# Fitting a nanobody to a charged helical surface

Charged side chains are costly to pull out of water, so a binder covering them must offer polar partners or pack against their hydrocarbon stems. A tetratricopeptide repeat protein from Streptomyces posed this problem, with helices that mixed glutamates and arginines with alanines and leucines.

Target: METLRGAHDQLLARKDLRMAARVRVAIGAAHDHLGETDEAVRALREGAAALRDEEATHYEAQALVALADIQERAQGDPQEVRAHLERALEIYEAGGSPRAGELRERLTGGDDVTG

Starting nanobody: QVQLVESGGGLVQAGGSLRLSCAASGFTISRFFVHWYRQAPGKEREWVAAISSSGNIKHYADSVKGRFTISRDNAKNTVYLQMNSLKPEDTAVYYCNVVDYLRPGGAKNYWGQGTQVTVSA

The two are predicted to dock like this:
């Protein structure tokens, strides 16, 4: 954990904001591995928001799916879980990713893309 | 102050139509999915429909597919639910919902006060 925090601080100081955001997601994954659910959720939310600000949408989608997985296990707010998965679906569909089909099945309401 | 205000509910006979609106103030909804939920008396709240930020992706619960259409006008900061071929089982209070997961300090889940839809047999 301390090594990841050190890397994050150095990347912020160098203004490498995309990599700093990716390290923030890794910090969240480390918290989840340690069973520190609230800290994991906080770090993943912050990382996903930073990735969106940097237009790093591929990494944003991955972070949002990871966040949704943790929140479902922890019985978090189902509206927030849905919001994360819907944003990830939007990203994967725009990029033509095969992962879009899995997210459509995971979301209630079946296959309904209207665009 | 963030506010979501639903309108357009009312009493209608089965087979009729209603158009609901959700107007946002103090918050720009254009970056987020907006959802419609409904809650019938004595039942849990159920998800009805969602629309993406651009309006290009729309999702519907199976119970309303083909009858309801969600749309948005981002210039008016408003989302709509066109409800056609209404059935008595559509009777509920209808809510719009937005989750601002980009908010510093943590996600904020916004709900409107709701608008009553009553469908008579």
């Amino acid at each position: 954990m301390e090594t990841l925090r050190g890397a994050h601080d150095q990347l912020l100081a160098r203004k490498d904001l995309r990599m700093a955001a990716r390290v923030r997601v890794a910090i969240g994954a480390a918290h989840d591995h340690l069973g520190e659910t609230d800290e994991a959720v906080r770090a993943l939310r912050e990382g996903a928001a930073a990735l969106r600000d940097e237009e790093a949408t591929h990494y944003e989608a991955q972070a949002l799916v990871a966040l949704a997985d943790i929140q479902e296990r922890a019985q978090g707010d189902p509206q927030e879980v849905r919001a994360h998965l819907e944003r990830a679906l939007e990203i994967y569909e725009a990029g033509g990713s095969p992962r879009a089909g899995e997210l459509r099945e995971r979301l209630t309401g079946g296959d309904d893309v209207t665009g | 102050q963030v506010q979501l205000v639903e309108s357009g509910g009312g009493l209608v006979q089965a087979g009729g139509s209603l158009r609901l609106s959700c107007a946002a103030s103090g918050f720009t909804i254009s970056r987020f999915f907006v959802h419609w939920y409904r809650q019938a008396p004595g039942k849990e709240r159920e998800w009805v429909a969602a629309i993406s930020s651009s309006g290009n992706i729309k999702h519907y619960a199976d119970s309303v597919k083909g009858r309801f259409t969600i749309s948005r006008d981002n210039a008016k900061n408003t989302v709509y639910l066109q409800m056609n071929s209404l059935k008595p089982e559509d009777t509920a209070v209808y809510y719009c919902n937005v989750v601002d997961y980009l908010r510093p300090g943590g996600a904020k889940n916004y709900w409107g006060q709701g608008t009553q839809v009553t469908v008579s047999a």

Every structure and binding outcome here was predicted computationally, not measured. Numbering is sequential along each chain, rather than by an antibody scheme. All substitutions were in the nanobody, and each mutant was built from and compared with the incumbent, the best design so far. Only favored mutants were carried forward.

## Arg31Asn/Phe33Tyr/Asn56Gly

In CDR1, Arg31 made a backbone hydrogen bond to target Arg52, despite their like charges, and Phe33 lay against target Glu86 and Glu90. CDR2's Asn56 had no steady partner. The calculation disfavored the mutant and could not place it reliably, so any relief of repulsion apparently fell short.

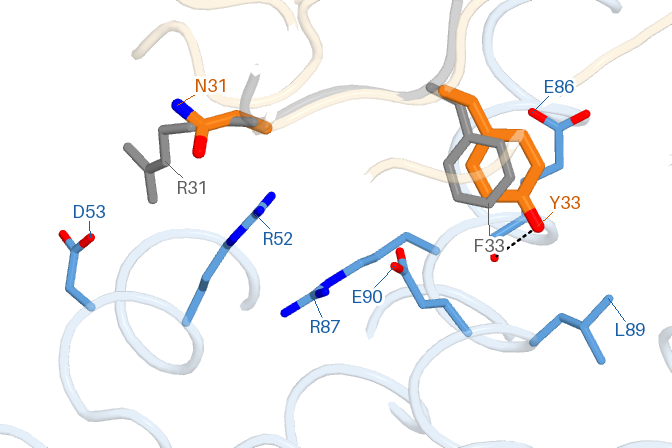
Phe33Tyr and Arg31Asn, with old side chains gray, new ones orange, and target residues including Arg52, Glu86 and Glu90 blue. Here and below, any dashes link polar atoms that lie close in one sampled model; the discussion ignores those that don't recur across predictions.

## Ser53Gln/Gly55Ser/Gly106Pro

In CDR2, Ser53 hydrogen-bonded to target Glu90 and Gly55 lacked regular contact; CDR3's Gly106 grazed target Arg45. This combination was disfavored, its binding geometry uncertain. Replacing two flexible glycines may have strained the loops.

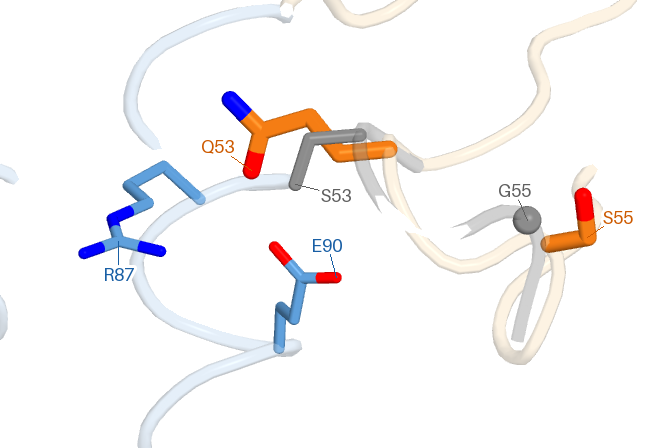
Ser53Gln and Gly55Ser with target Arg87 and Glu90.

## Arg31Asn/Ser53Asn/Ala107Ile

Arg31 and Ser53 bonded to target Arg52 and Glu90 respectively, while CDR3's Ala107 rested on target Glu80. The calculation disfavored these substitutions. No dependable arrangement emerged, though branched isoleucine could have crowded alanine's spot.

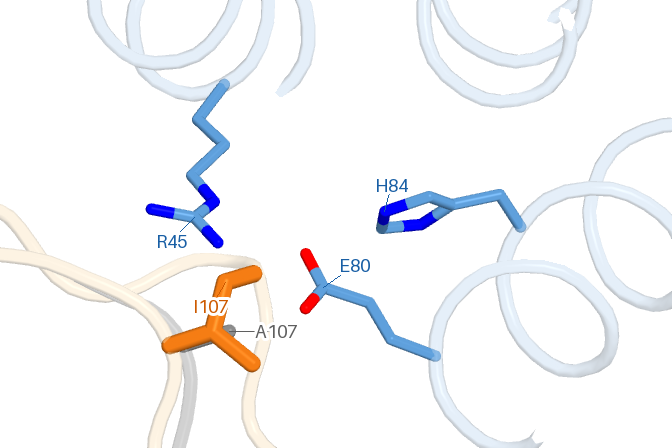
Ala107Ile with target Arg45, Glu80 and His84.

## Asn56Arg/Tyr101Arg/Leu102Thr

Asn56 was unengaged, but CDR3's Tyr101 hydrogen-bonded to target Arg52 and contacted Ala83, His84 and Arg87. Leu102 touched target Ala49 and Arg52. The mutant was disfavored and had no convincing placement. An arginine introduced near two target arginines plausibly met repulsion.

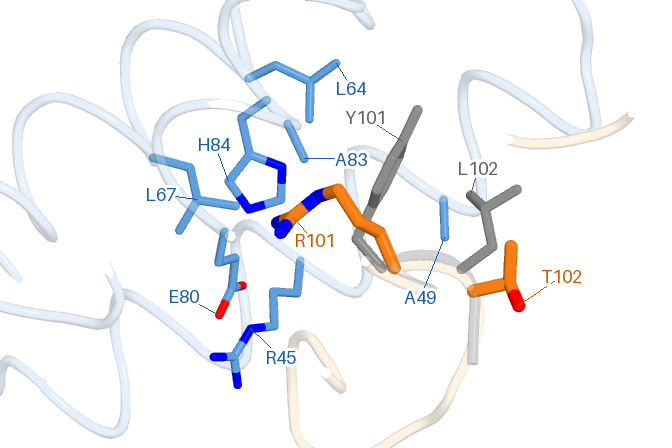
Tyr101Arg and Leu102Thr, laid onto the incumbent's pose, with target Ala49, Glu80 and His84.

## Ile57Pro/Leu102Gly

CDR2's Ile57 leaned on target Glu90, and Leu102 on target Ala49 and Arg52. The pair was disfavored by the calculation. Its contacts were unresolved, but losing two sizeable hydrophobic side chains probably cost packing.

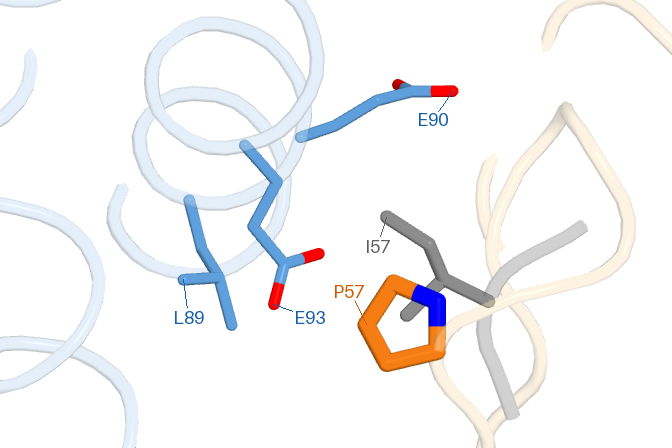
Ile57Pro with target Leu89, Glu90 and Glu93.

## Thr28Ser/Arg31Asn/Val99Tyr

CDR1's Thr28 had no lasting contact, Arg31 bonded to target Arg52, and CDR3's Val99 met target Gln79, Glu80 and Ala83. The calculation disfavored the mutant, leaving no trustworthy contacts to explain why. Arg31Asn had recurred in disfavored mutants, but never alone.

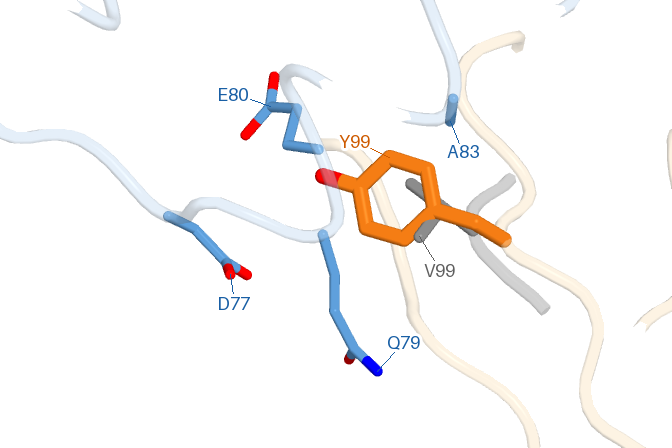
Val99Tyr with target Gln79, Glu80 and Ala83.

## Asn56Ser/Lys58Arg

In CDR2, Asn56 lacked a partner and Lys58 brushed target Val113 and Thr114. The calculation was roughly indifferent, so the incumbent stayed. The mutant's placement was uncertain; conservative changes at the periphery may simply have mattered little.

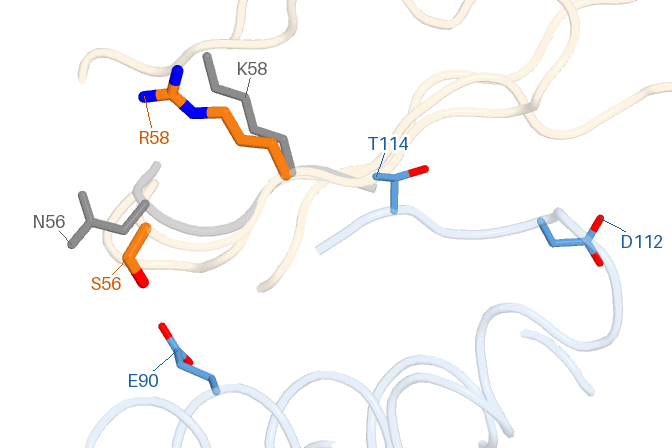
Lys58Arg and Asn56Ser with target Glu90, Asp112 and Thr114.

## Ser54Tyr/Val99Phe

CDR2's Ser54 scarcely reached target Glu90, while Val99 covered target Gln79, Glu80 and Ala83. Favored by the calculation, this mutant became the incumbent.

Tyr54 made a backbone hydrogen bond to target Glu90 and packed against Glu90, Ile91 and Ala94; Phe99 kept valine's partners. The nanobody shifted: its Ser52 gained a hydrogen bond to target Glu90, its His35 lost one to Glu86, and its Leu102 traded target Arg52 for Ala48. The rings probably covered more surface, though their contributions were not separated here.

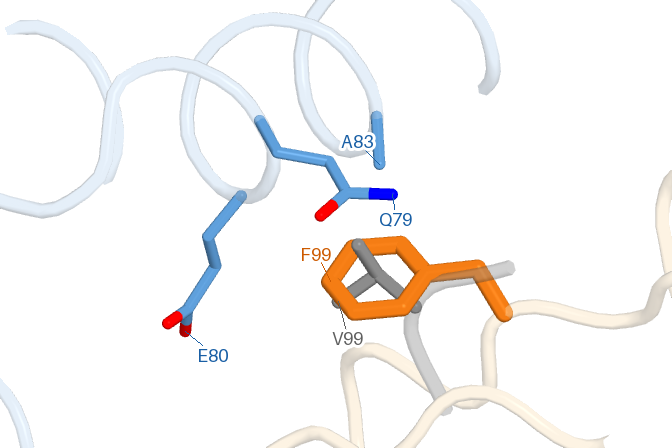
Val99Phe with target Gln79, Glu80 and Ala83.

## Tyr54Asp/Asn56Lys/His59Gln

In CDR2, Tyr54 covered target Glu90, Ile91 and Ala94, Asn56 now bonded to Glu90's backbone, and His59 touched target Gly115. The calculation strongly disfavored the mutant and found no reliable fit. Aspartate likely sacrificed the ring's packing while repelling Glu90.

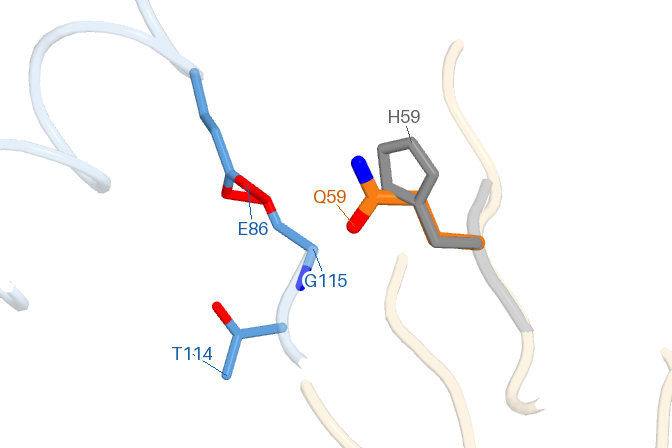
His59Gln, laid onto the incumbent's pose, with target Glu86, Thr114 and Gly115.

## Ser52His

CDR2's Ser52 sat against target Glu90 and hydrogen-bonded to it. This lone substitution was disfavored, and the complex became ill-defined. Histidine was probably too large to reproduce the hydroxyl's close approach.

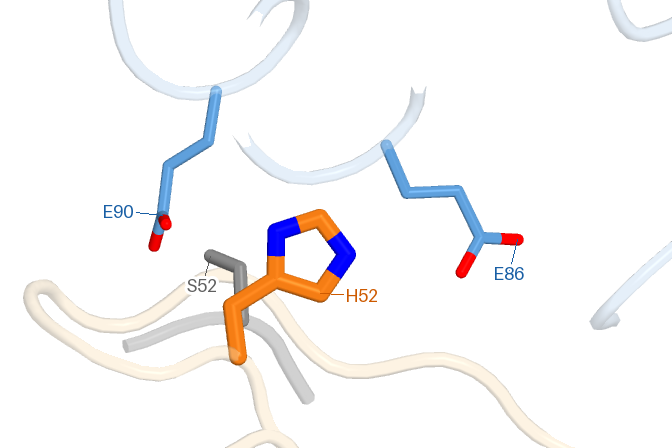
Ser52His with target Glu86 and Glu90.

## Tyr54Asn

Tyr54 spanned target Glu90, Ile91 and Ala94. The calculation disfavored its replacement. Asn54 only skimmed Glu90, and the nanobody moved, restoring its His35 bond to target Glu86 but losing its Ser52 bond to Glu90 and a salt bridge from its Arg31 to target Asp53. The ring therefore seemed to steady the whole orientation.

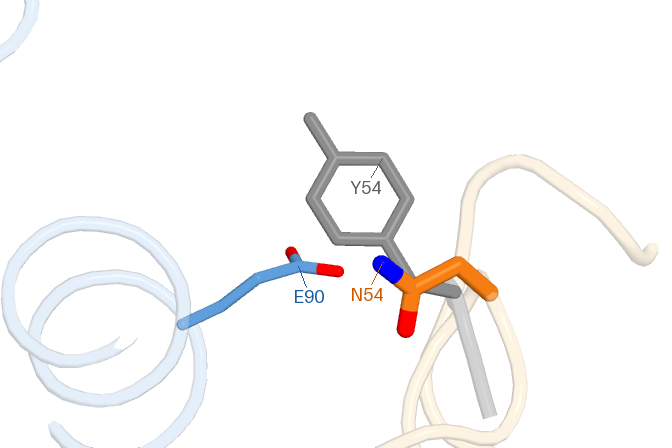
Tyr54Asn with target Glu90, the old binder laid onto the new pose.

## Phe33Tyr/Leu102Lys

Phe33 contacted target Glu86 and Glu90, while Leu102 lay over target Ala48 and Ala49. The mutant was heavily disfavored, with no credible docking. Alanine methyl groups cannot compensate a buried charge, making lysine a suspect, although tyrosine's hydroxyl may also have interfered.

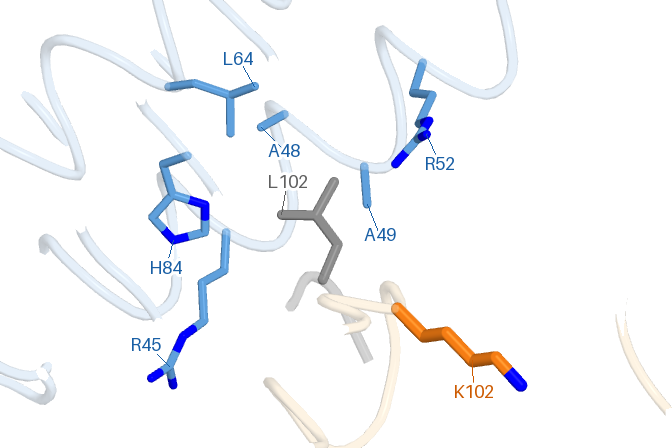
Leu102Lys with target Arg45, Ala48, Ala49 and Arg52.

## Tyr101His

Tyr101 hydrogen-bonded to target Arg52 amid Ala83, His84 and Arg87. The calculation strongly favored histidine, and this mutant became the incumbent. His101 kept those contacts and added a hydrogen bond to target His84, while neighboring Leu102 reached target Leu64. The smaller ring, whose nitrogens can donate or accept hydrogen bonds, apparently matched this polar spot better.

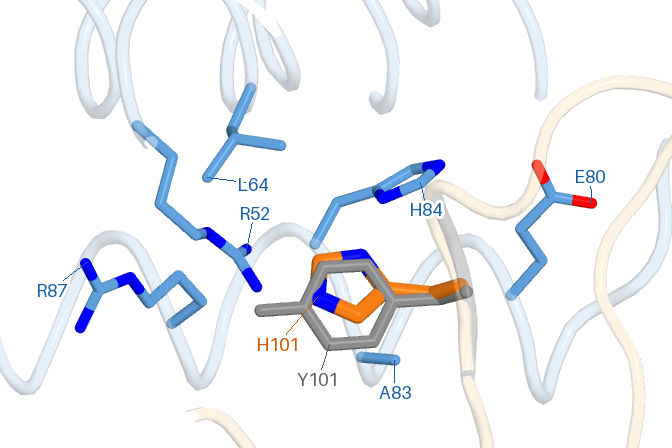
Tyr101His with target Arg52, Ala83, His84 and Arg87.

## Ile29Phe/Asn56Ile/Ile57Leu

CDR1's Ile29 had no steady contact, Asn56 bonded to target Glu90's backbone, and Ile57 touched target Leu89, Glu90 and Glu93. The mutant was favored, and all three substitutions entered the incumbent.

Phe29 remained unengaged, Ile56 packed along target Glu90, Glu93 and Ala94, and Leu57 retained target Leu89 and Glu90. The nanobody's His59 gained a hydrogen bond to target Glu86, while its Ser53 lost one to Glu90. Nonpolar coverage may have outweighed the lost bonds, but no single substitution could be credited.

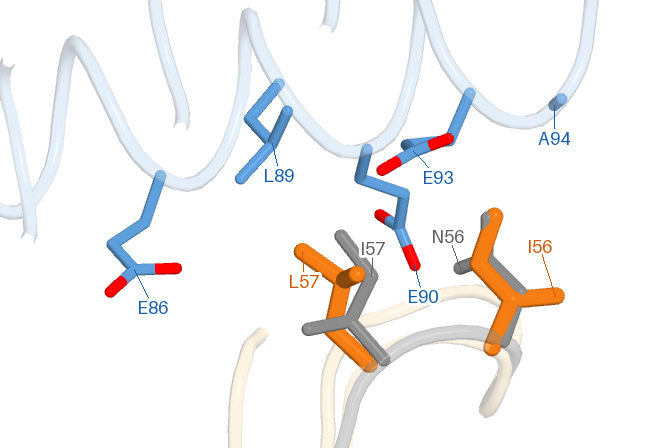
Ile57Leu and Asn56Ile with target Leu89, Glu90, Glu93 and Ala94.

## Ile56Lys/Leu102Gly/Arg103Tyr

Ile56 lined target Glu90, Glu93 and Ala94. Leu102 now met target Arg45, Ala48, Ala49 and Leu64, and its CDR3 neighbor Arg103 grazed Arg45. The calculation strongly disfavored the mutant, whose position was unresolved. Glycine presumably left leucine's patch uncovered, whatever attraction lysine offered the glutamates.

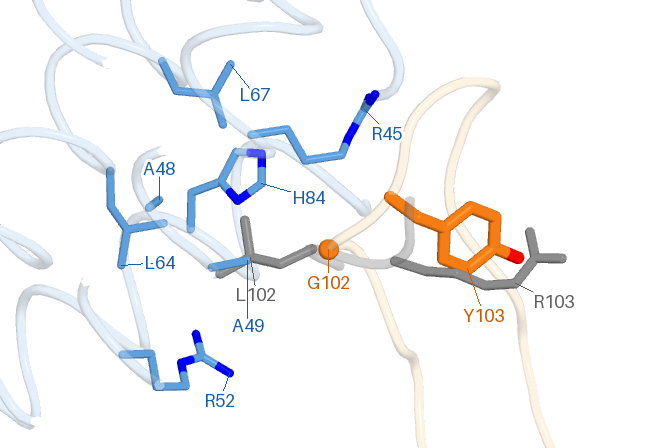
Leu102Gly and Arg103Tyr, laid onto the incumbent's pose, with target Arg45, Ala48, Ala49 and Leu64.

## His101Gln/Leu102Asp

His101 bridged target Arg52 and His84, while Leu102 occupied the patch around target Ala49 and Leu64. This pair was sharply disfavored and yielded no dependable complex. Flexible glutamine may have lost the ring's bonding geometry, and aspartate would have been costly to bury.

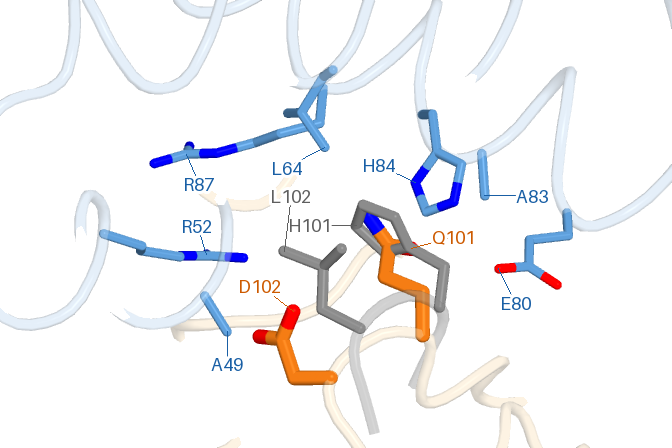
His101Gln and Leu102Asp with target Ala49, Arg52, Leu64 and His84.

## Tyr54Ser/Ile56Asn/His101Tyr

These substitutions restored three starting residues. Tyr54 and Ile56 had covered target Glu90 and Ala94, and His101 had bonded to target Arg52 and His84. The calculation disfavored the reversion by a wide margin.

Ser54 and Ser53 hydrogen-bonded to target Glu90, but Asn56 made only glancing contact. Tyr101 lacked the bond to target His84, and Leu102 lost target Arg45 and Leu64. Extra serine bonds apparently could not repay those losses.

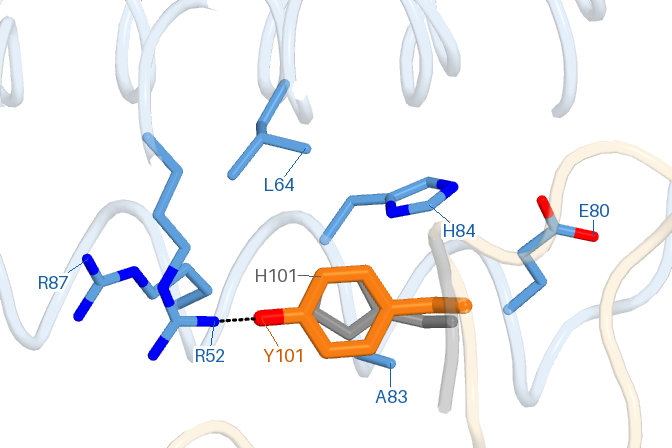
His101Tyr with target Arg52, Leu64, His84 and Arg87.

## The resulting design

The best design overall was Ile29Phe/Ser54Tyr/Asn56Ile/Ile57Leu/Val99Phe/Tyr101His. The calculation strongly favored it over the start and modelled its interface with confidence.

Final nanobody: QVQLVESGGGLVQAGGSLRLSCAASGFTFSRFFVHWYRQAPGKEREWVAAISSYGILKHYADSVKGRFTISRDNAKNTVYLQMNSLKPEDTAVYYCNVFDHLRPGGAKNYWGQGTQVTVSA

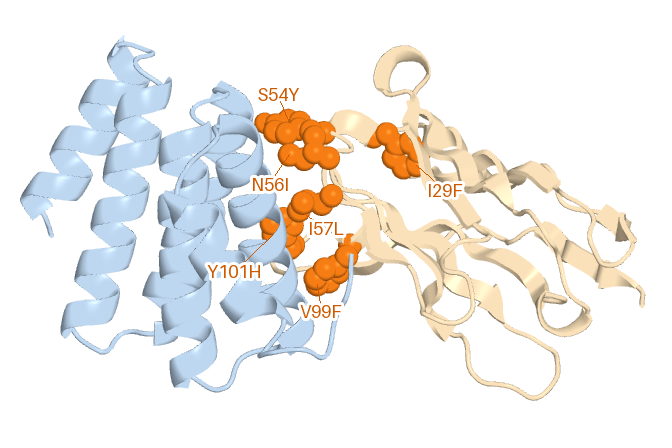
The final complex, with the target pale blue, the nanobody pale orange, and side chains differing from the start as orange spheres.

## What this target wants from a binder

In CDR3, the predictions favored histidine at 101, a compact polar ring linking target Arg52 and His84. Hydrophobic residues flanked it: Leu102 over target Ala48, Ala49 and Leu64, and Phe99 against target Gln79, Glu80 and Ala83.

Around target Glu90, they favored a small hydrogen-bond donor at nanobody position 52, aromatics at 33 and 54, and aliphatic chains at 56 and 57. The nanobody's Arg31 and His59 supplied polar partners for target Asp53 and Glu86. Only the preferences at 52, 54 and 101 rested on single substitutions.

The predictions argued against bulk at nanobody position 52 and small polar residues at 54. Less certainly, since other substitutions came along, they argued against arginine or glutamine at 101, and against shrinking or charging Leu102.